# Residue by residue: a nanobody against a GNAT-family acetyltransferase

The target is a GNAT-family acetyltransferase from Actinomycetes (the sequence may be one domain of it), and the binder is a nanobody. Residue numbers run sequentially along each chain.

Target sequence: MPSARAVLQRYADMRAADTGSLHGIWLDGKLVGGVLFLNFDAENANCEVGCWLEPAGTGRGLVTRAMRILIDWAVDVRGIHRVEWIAASGNRPSLNVARRLGMSRDGVQRERYPHRGVRHDLEIWSVLAPEWRAARARSARDDH

Starting nanobody: EVQLVESGGGLVQAGGSLRLSCVASGISLRFHVLAWYRQPPGNERDWVATIVRRFTLYADSVKGRFTVSRDNAKNTLYLQMNSLEPEDTATYYCWDHLDKIWGQGTLVTVSS

Structure prediction before any mutation:
């Protein structure tokens, strides 16, 4: 936990830089993953977020915590209204992160992504700014 | 068959430059999270640089000296290494996160 806190602080510092669309997740001085904006549409106040996590970083809630920082910034500072998360139906770890972030499934793009001879369905998940703010307010109360 | 093959390693004097290549076969790298790692003699594999789409991250020890890039038409990941130091001596590996595959590695030796 102290190492994860240090990583998130460094990540926050990099986010403040005007070029930070990709932010590393660091554990004990080693990069174990990242979070990023895959698309950022300021005009329509939409963005898509993504992540990856190496095996060494799993089981610690690191992506969820880093993603909360990224989405907080998008909603509070940049005025984003809709945040999207898109992942293959078979990628349960990724879909579980979307669920833990309080996202709702909007739909499924059937056979959208071909990879190594298989065409994968992509699920579209999203959270809206009012939903995000309400969930954050609930979590702050429950931490008492 | 999916393979990553590194090349471009060798012996170089301190202050010199090298360009490493990692050529993929059997897959397209276009949307993949790709990285360079290095393993100094007698040590664990350390992260060097990552590229996702057009975005890059670097280890503090190589910032300003190394540049990661890719050429999607050639299905190739590159590492341009400038101002090399003896501490950069290592076997360099490319990593494809989506497919969980490593290349065989290419040795870089930096002499003083």
């Amino acid at each position: 936990m102290p190492s994860a806190r240090a990583v998130l602080q460094r990540y926050a510092d990099m986010r403040a830089a005007d070029t930070g669309s990709l932010h590393g997740i660091w554990l004990d001085g080693k990069l174990v993953g990242g979070v990023l904006f895959l698309n950022f549409d300021a005009e329509n106040a939409n963005c898509e977020v993504g992540c990856w996590l190496e095996p060494a970083g799993t089981g610690r809630g690191l992506v969820t915590r880093a993603m909360r920082i990224l989405i907080d910034w998008a909603v509070d500072v940049r005025g984003i209204h809709r945040v999207e998360w898109i992942a293959a139906s078979g990628n349960r770890p990724s879909l579980n992160v979307a669920r833990r972030l309080g996202m709702s499934r909007d739909g499924v793009q059937r056979e959208r992504y071909p990879h190594r001879g298989v065409r994968h369905d992509l699920e579209i998940w999203s959270v809206l700014a009012p939903e995000w703010r309400a969930a954050r307010a609930r979590s702050a109360r429950d931490d008492h | 068959e999916v393979q990553l093959v590194e090349s471009g390693g060798g012996l170089v004097q301190a202050g010199g430059s090298l360009r490493l290549s990692c050529v993929a076969s059997g897959i397209s790298l276009r949307f993949h999270v790709l990285a360079w790692y290095r393993q100094p003699p007698g040590n664990e594999r350390d992260w060097v640089a990552t590229i996702v789409r057009r975005f890059t991250l670097y280890a503090d020890s190589v910032k300003g000296r190394f540049t990661v890039s890719r050429d999607n038409a050639k299905n190739t990941l590159y590492l341009q290494m400038n101002s090399l130091e003896p501490e950069d001596t290592a076997t360099y590996y490319c990593w494809d996160h989506l497919d969980k595959i490593w290349g065989q590695g290419t040795l870089v030796t930096v002499s003083s």

Everything said here about structure and binding is a structure prediction model's output; no assay has measured any of it.

## CDR1 and CDR2: residues 30 and 56

The first design combines R30K in CDR1 with T56L in CDR2. The R30K/T56L variant probably binds the target far better than the starting nanobody, so both substitutions carry forward as the baseline. The contacts at these positions don't explain it. Arg30 has no steady contact with the target, and neither does Lys30. Thr56 only grazes the target's Leu22, and Leu56 loses even that. Changes appear nearby instead: the binder's Thr50 moves from the target's Trp52 to its Leu31, His97 gains Leu53, and Val52 lets go of Leu36. Which substitution matters stays open.

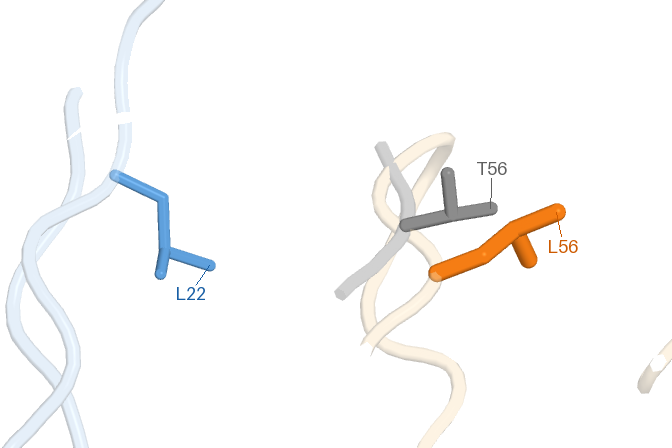
T56L in close-up, with the old side chain in gray, the new one in orange and the target's Leu22 in blue. Throughout, dashed lines are the polar contacts of just the one model drawn; the text goes by what most predictions agree on, which may be fewer bonds.

## CDR2 residue 55 and the CDR3 tip

Next come F55N in CDR2 and L98P/I101L in CDR3. Flag on F55N/L98P/I101L: a possible large affinity loss, so the baseline stays put. In the baseline, Phe55 sits against the target's Ser21, Leu22 and Leu36, and Leu98 against its His115, while Ile101 has no steady contact. With all three changed, the model can't place the interface reliably. Small, polar Asn is probably a poor stand-in for Phe beside those leucines, but Pro98 could be just as much to blame.

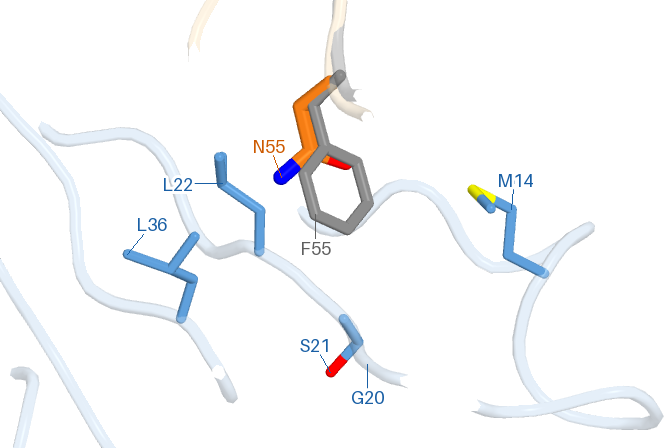
F55N laid onto the earlier design's pose, with the target's Met14, Gly20, Ser21, Leu22 and Leu36.

The next design is F31N/H32S in CDR1 plus L98H in CDR3. With F31N/H32S/L98H, predicted binding comes out stronger than for the baseline, a plain gain rather than a huge one, and all three substitutions carry forward. Residue 31 has no steady contact before or after, and His32 gives up a marginal touch on the target's Tyr113 when it becomes Ser. The visible gain is at 98. Leu98 only lies against the target's His115, whereas His98 contacts both Tyr113 and His115 and hydrogen-bonds to Tyr113. An aromatic side chain that is also polar plausibly suits that pair. There are costs too: Phe55 loses Leu36, His97 loses Leu53, and Asp99 trades its salt bridge with the target's Arg116 for a backbone hydrogen bond to it.

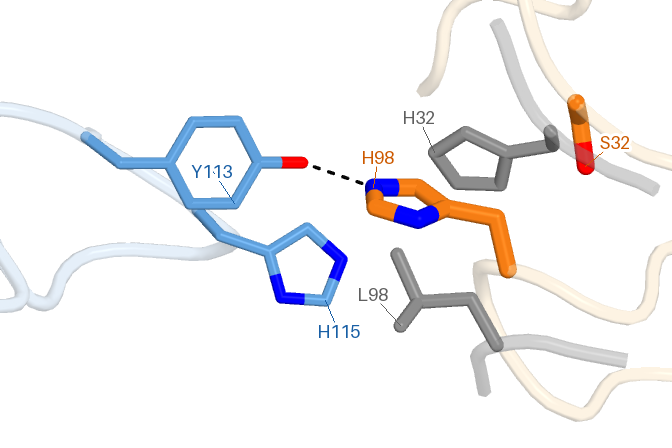
L98H and H32S in close-up, with the target's Tyr113 and His115.

## Arg53 and its neighbors in CDR2 and CDR3

R53Q in CDR2 now joins D99L in CDR3. Variant R53Q/D99L is predicted to be strongly affinity-lowering and is dropped. In the baseline, Arg53 lies along the target's Leu38 and hydrogen-bonds to that residue's backbone, while Asp99 hydrogen-bonds to His115 and, through its own backbone, to Arg116. The variant has no dependable interface to compare. Leu99 lacks the charge and polarity of Asp, which probably hurts next to His115 and Arg116, though Gln53 may contribute.

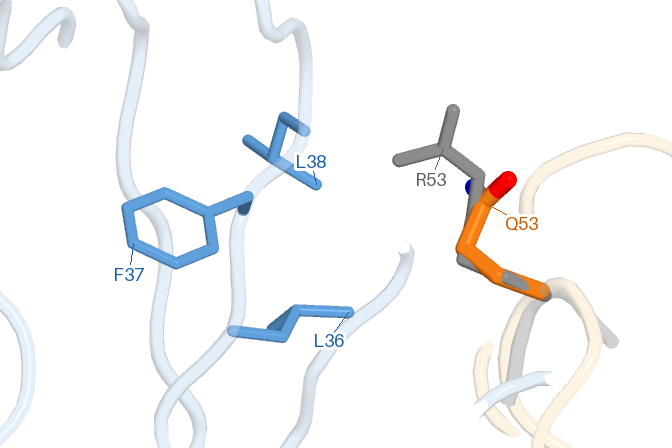
R53Q laid onto the earlier design's pose, with the target's Leu36, Phe37 and Leu38.

R53Y/F55H changes two CDR2 neighbors, and I101W adds bulk in CDR3. The R53Y/F55H/I101W variant probably binds the target far worse than the baseline, which stands. Phe55 now nestles among the target's Tyr11, Ala12, Asp13, Ser21 and Leu22, Arg53 still holds Leu38, and Ile101 makes only a fleeting contact with Arg116. None of this survives as a trustworthy prediction. His is aromatic but more polar than Phe, perhaps a drawback in a largely nonpolar spot. The design can't separate that from the loss of Arg53 or the new Trp.

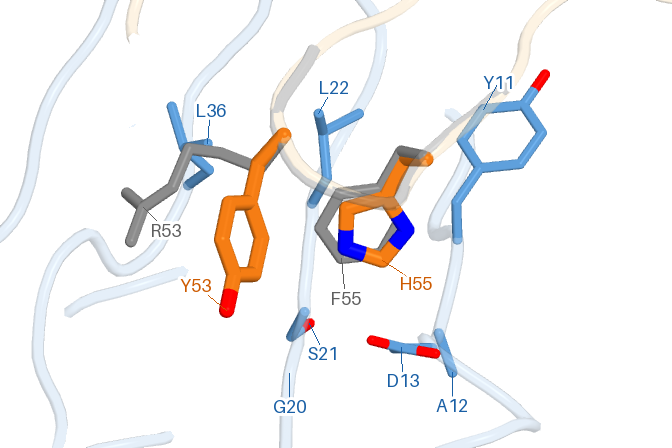
F55H and R53Y laid onto the earlier design's pose, with the target's Tyr11, Ala12, Asp13, Gly20, Ser21, Leu22 and Leu36.

R53A is next, together with W95V and H98N in CDR3. Flag on R53A/W95V/H98N: a possible large affinity loss, so nothing carries forward. Three contact residues change at once: Arg53 at the target's Leu38, Trp95 with its packing and hydrogen bond at Glu54, and His98 at Tyr113 and His115. The model finds no convincing arrangement for the result. All three replacements are smaller, so lost contact surface is a reasonable guess, with no way to divide the blame.

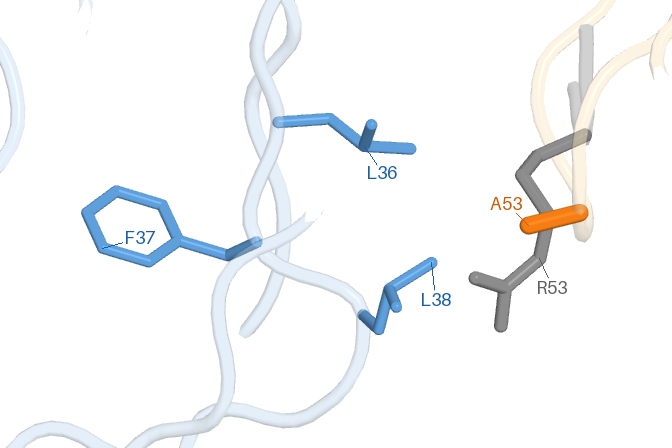
R53A in close-up, with the target's Leu36, Phe37 and Leu38.

R53P/L57D in CDR2 comes with D99E in CDR3. With R53P/L57D/D99E, predicted binding comes out far weaker than for the baseline, which is unchanged. Leu57 rests against the target's Tyr11 and Leu31, and the variant gives no reliable picture of what replaces that contact. Asp57 would bring a negative charge to a greasy patch, a likely problem. Glu99 keeps the charge of Asp99 but is longer, and Pro53 can't reproduce Arg53's side-chain hydrogen bond, so either may matter as well.

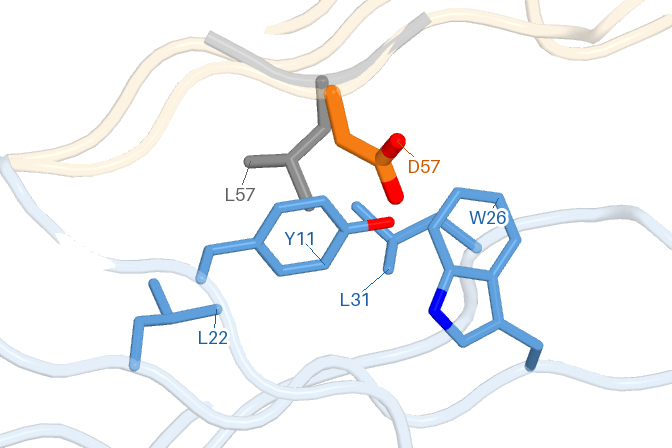
L57D laid onto the earlier design's pose, with the target's Tyr11, Leu22, Trp26 and Leu31.

## Trp95, Val33 and residue 98

This design pairs Y58M in CDR2 with W95K in CDR3. Variant Y58M/W95K is predicted to be strongly affinity-lowering and is not kept. Here the contacts can be read. Trp95 packs against the target's Glu54 and hydrogen-bonds to it; Lys95 forms a salt bridge with Glu54 instead. Tyr58's slight contact with the target's Trp26 disappears. The whole pose shifts, and two framework residues lose the target's Lys30: Asp46 its salt bridge, Trp47 its packing. Matching charge alone apparently doesn't replace the broad aromatic Trp, although Met58 changes too.

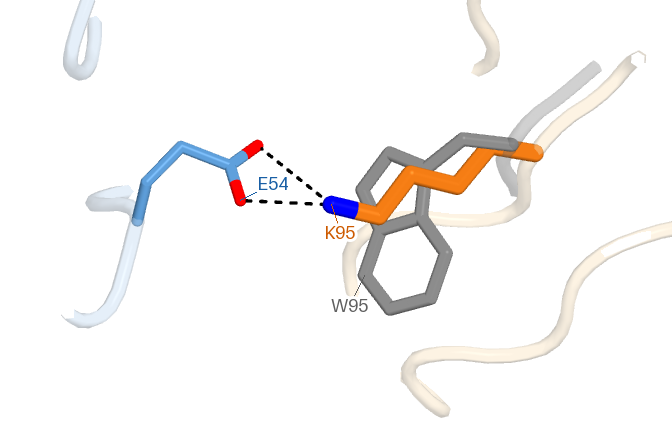
W95K in close-up, with the target's Glu54.

V33F in CDR1 is tried with H98N in CDR3. The V33F/H98N variant probably binds the target far worse than the baseline, which remains in place. Val33 sits against the target's Trp52; the larger Phe33 keeps that and adds Leu36. Asn98, however, has no steady contact where His98 meets Tyr113 and His115. Asp99 regains its salt bridge with Arg116 but loses the backbone hydrogen bond. Non-aromatic Asn is the more visible weakness, but a crowding effect from Phe33 can't be excluded.

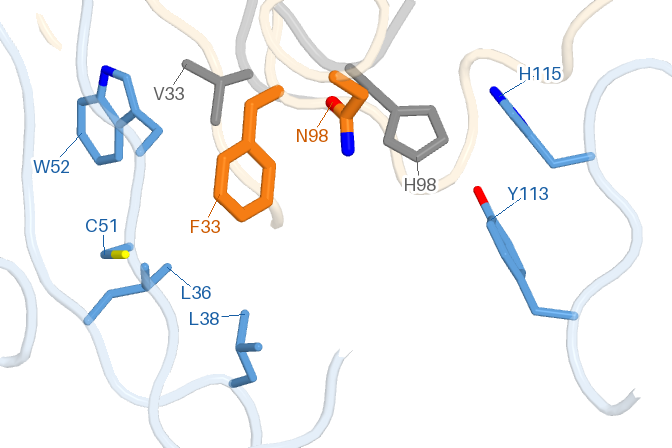
V33F and H98N in close-up, with the target's Leu36, Leu38, Cys51, Trp52, Tyr113 and His115.

## The CDR2 surface again, and CDR3 residue 98

F55I and Y58N both fall in CDR2. Flag on F55I/Y58N: a possible large affinity loss, and the baseline holds. Phe55 has the five-residue contact described above, while Tyr58 merely brushes Trp26. The variant's interface can't be placed with confidence. Ile is hydrophobic but not aromatic, which hints that greasiness alone isn't enough at 55, with Asn58 as a possible accomplice.

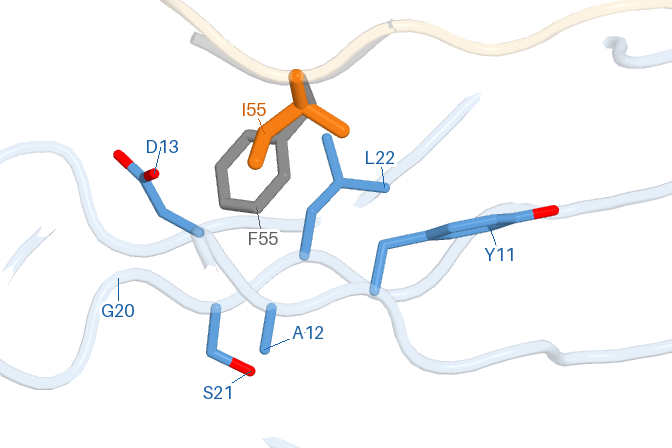
F55I laid onto the earlier design's pose, with the target's Tyr11, Ala12, Asp13, Gly20, Ser21 and Leu22.

S28T/L34N in CDR1 goes with H98F in CDR3. With S28T/L34N/H98F, predicted binding comes out about equal to the baseline, so the baseline is kept as it is. Residues 28 and 34 have no steady target contact in either version. Phe98 still lies against the target's Tyr113 and His115 but loses the hydrogen bond to Tyr113, and Asp99 swaps its backbone hydrogen bond to Arg116 for a salt bridge. An aromatic ring at 98 may count for more than that one hydrogen bond, unless the other changes compensate.

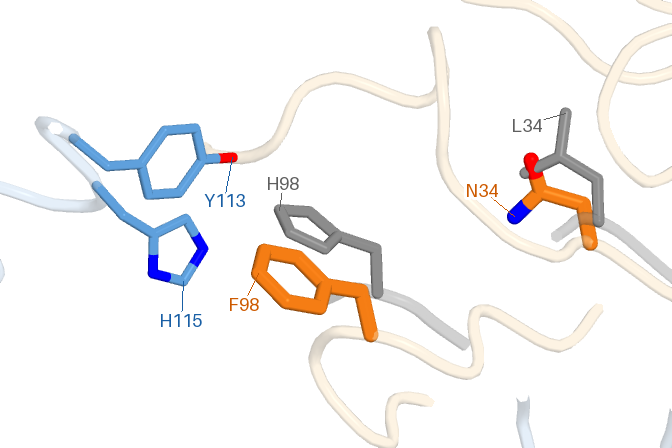
H98F and L34N in close-up, with the target's Tyr113 and His115.

V33I in CDR1 joins R54S/F55I in CDR2. Variant V33I/R54S/F55I is predicted to be strongly affinity-lowering, and none of it is retained. Arg54 packs against the target's Asp13 and forms a salt bridge with it; uncharged Ser can't do the latter. That loss probably contributes, but Phe55 changes as well, Val33 gets a new shape beside Trp52, and no reliable interface emerges to sort them out.

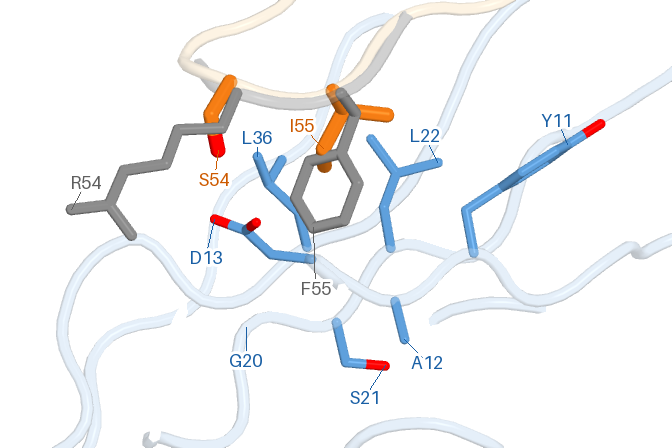
F55I and R54S laid onto the earlier design's pose, with the target's Tyr11, Ala12, Asp13, Gly20, Ser21, Leu22 and Leu36.

F55V and Y58E are both in CDR2. The F55V/Y58E variant probably binds the target far worse than the baseline, which stays. Val offers much less surface than Phe for the pocket lined by Tyr11 and Leu22, a plausible cause. Glu58 adds a negative charge where Tyr58 has only a faint contact with Trp26, and the model commits to no interface that would show its effect.

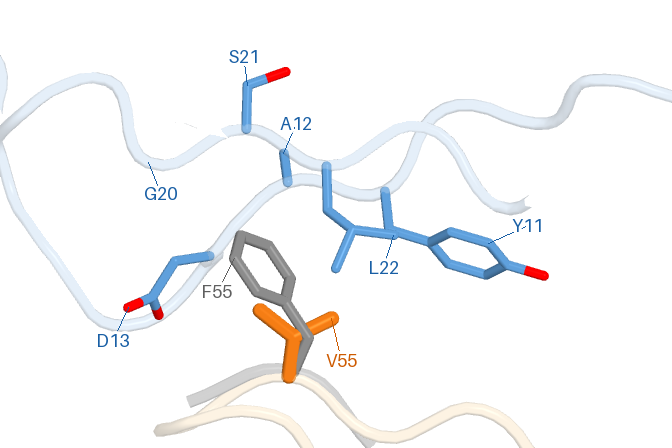
F55V laid onto the earlier design's pose, with the target's Tyr11, Ala12, Asp13, Gly20, Ser21 and Leu22.

R53L and F55N hit two CDR2 contacts at once. Flag on R53L/F55N: a possible large affinity loss, so the baseline is untouched. Leu53 could still offer hydrophobic contact to the target's Leu38, but its side chain can't hydrogen-bond to the backbone there. Asn55 again replaces an aromatic with something small and polar. Either could be responsible, and the predicted interface is too uncertain to say.

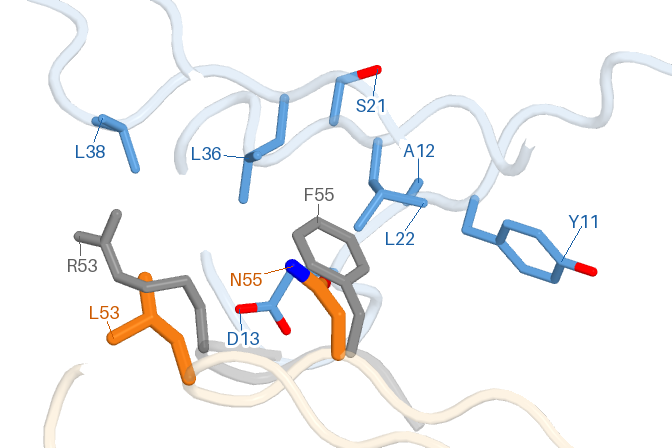
F55N and R53L laid onto the earlier design's pose, with the target's Tyr11, Ala12, Asp13, Ser21, Leu22, Leu36 and Leu38.

F55W is paired with L57E, again in CDR2. With F55W/L57E, predicted binding comes out far weaker than for the baseline, which stands. Trp55 doesn't settle where Phe55 does: it keeps Leu22 but otherwise meets Gly24, Leu31 and Trp52 of the target. Glu57 lies against Trp26 and Leu31, losing Tyr11, and Arg54 loses its salt bridge with Asp13. Trp's larger size may push it out of Phe's site, though the charge at 57 could also disturb the loop.

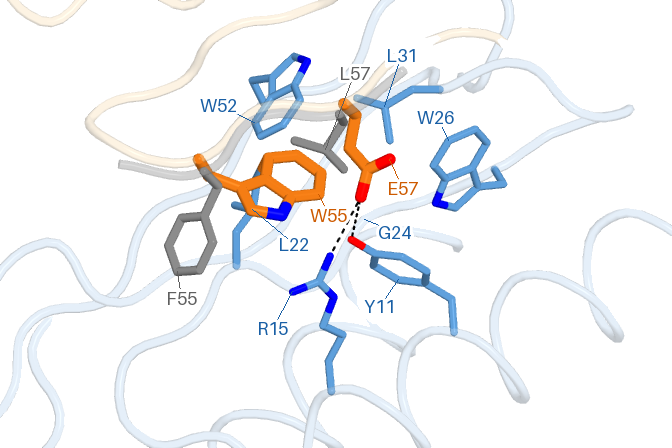
F55W and L57E in close-up, with the target's Tyr11, Arg15, Leu22, Gly24, Trp26, Leu31 and Trp52.

## The whole interface

The best design overall is therefore the starting nanobody with R30K/F31N/H32S/T56L/L98H, predicted to bind far better than the start.

Final nanobody: EVQLVESGGGLVQAGGSLRLSCVASGISLKNSVLAWYRQPPGNERDWVATIVRRFLLYADSVKGRFTVSRDNAKNTLYLQMNSLEPEDTATYYCWDHHDKIWGQGTLVTVSS

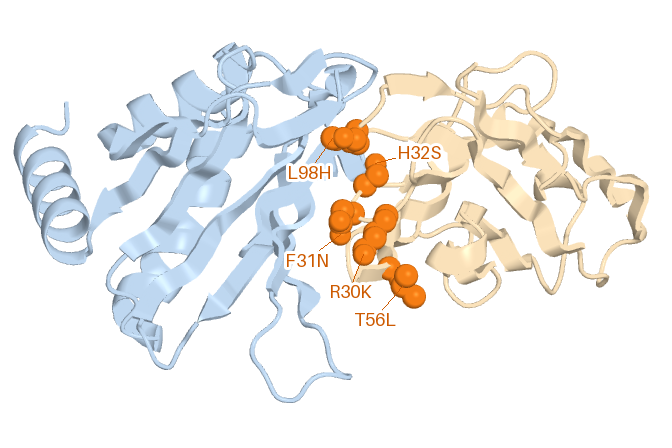
The whole final complex, with the target in pale blue, the binder in pale orange and the side chains that differ from the start as orange spheres.

## What this target wants from a binder

The predictions favor a CDR2 built around Phe55, set among the target's Tyr11, Ala12, Asp13, Ser21 and Leu22. Asn, His, Ile, Val and Trp all accompany large predicted losses there, though always with other substitutions. Keep Arg53 for Leu38; Gln, Tyr, Ala, Pro and Leu all sit in losing combinations. Arg54 suits the acidic Asp13, and a hydrophobic residue at 57 looks safer than Asp or Glu.

In CDR3, favor Trp95 at Glu54, and an aromatic at 98 for Tyr113 and His115: His or Phe, not Asn. Asp99 looks worth keeping near His115 and Arg116, but both of its replacements come alongside a change at Arg53. His97, which contacts Trp52 and Glu54, is never varied, nor are the framework's Asp46 and Trp47, which meet Lys30.

In CDR1, Val33 fits against Trp52, and the evidence against Ile or Phe is confounded. Lys30 and Leu56 come with a large predicted gain that their contacts don't explain, so keep them as a pair without reading a rule into them. Above all, avoid trading the aromatic and arginine contacts for small or mismatched side chains.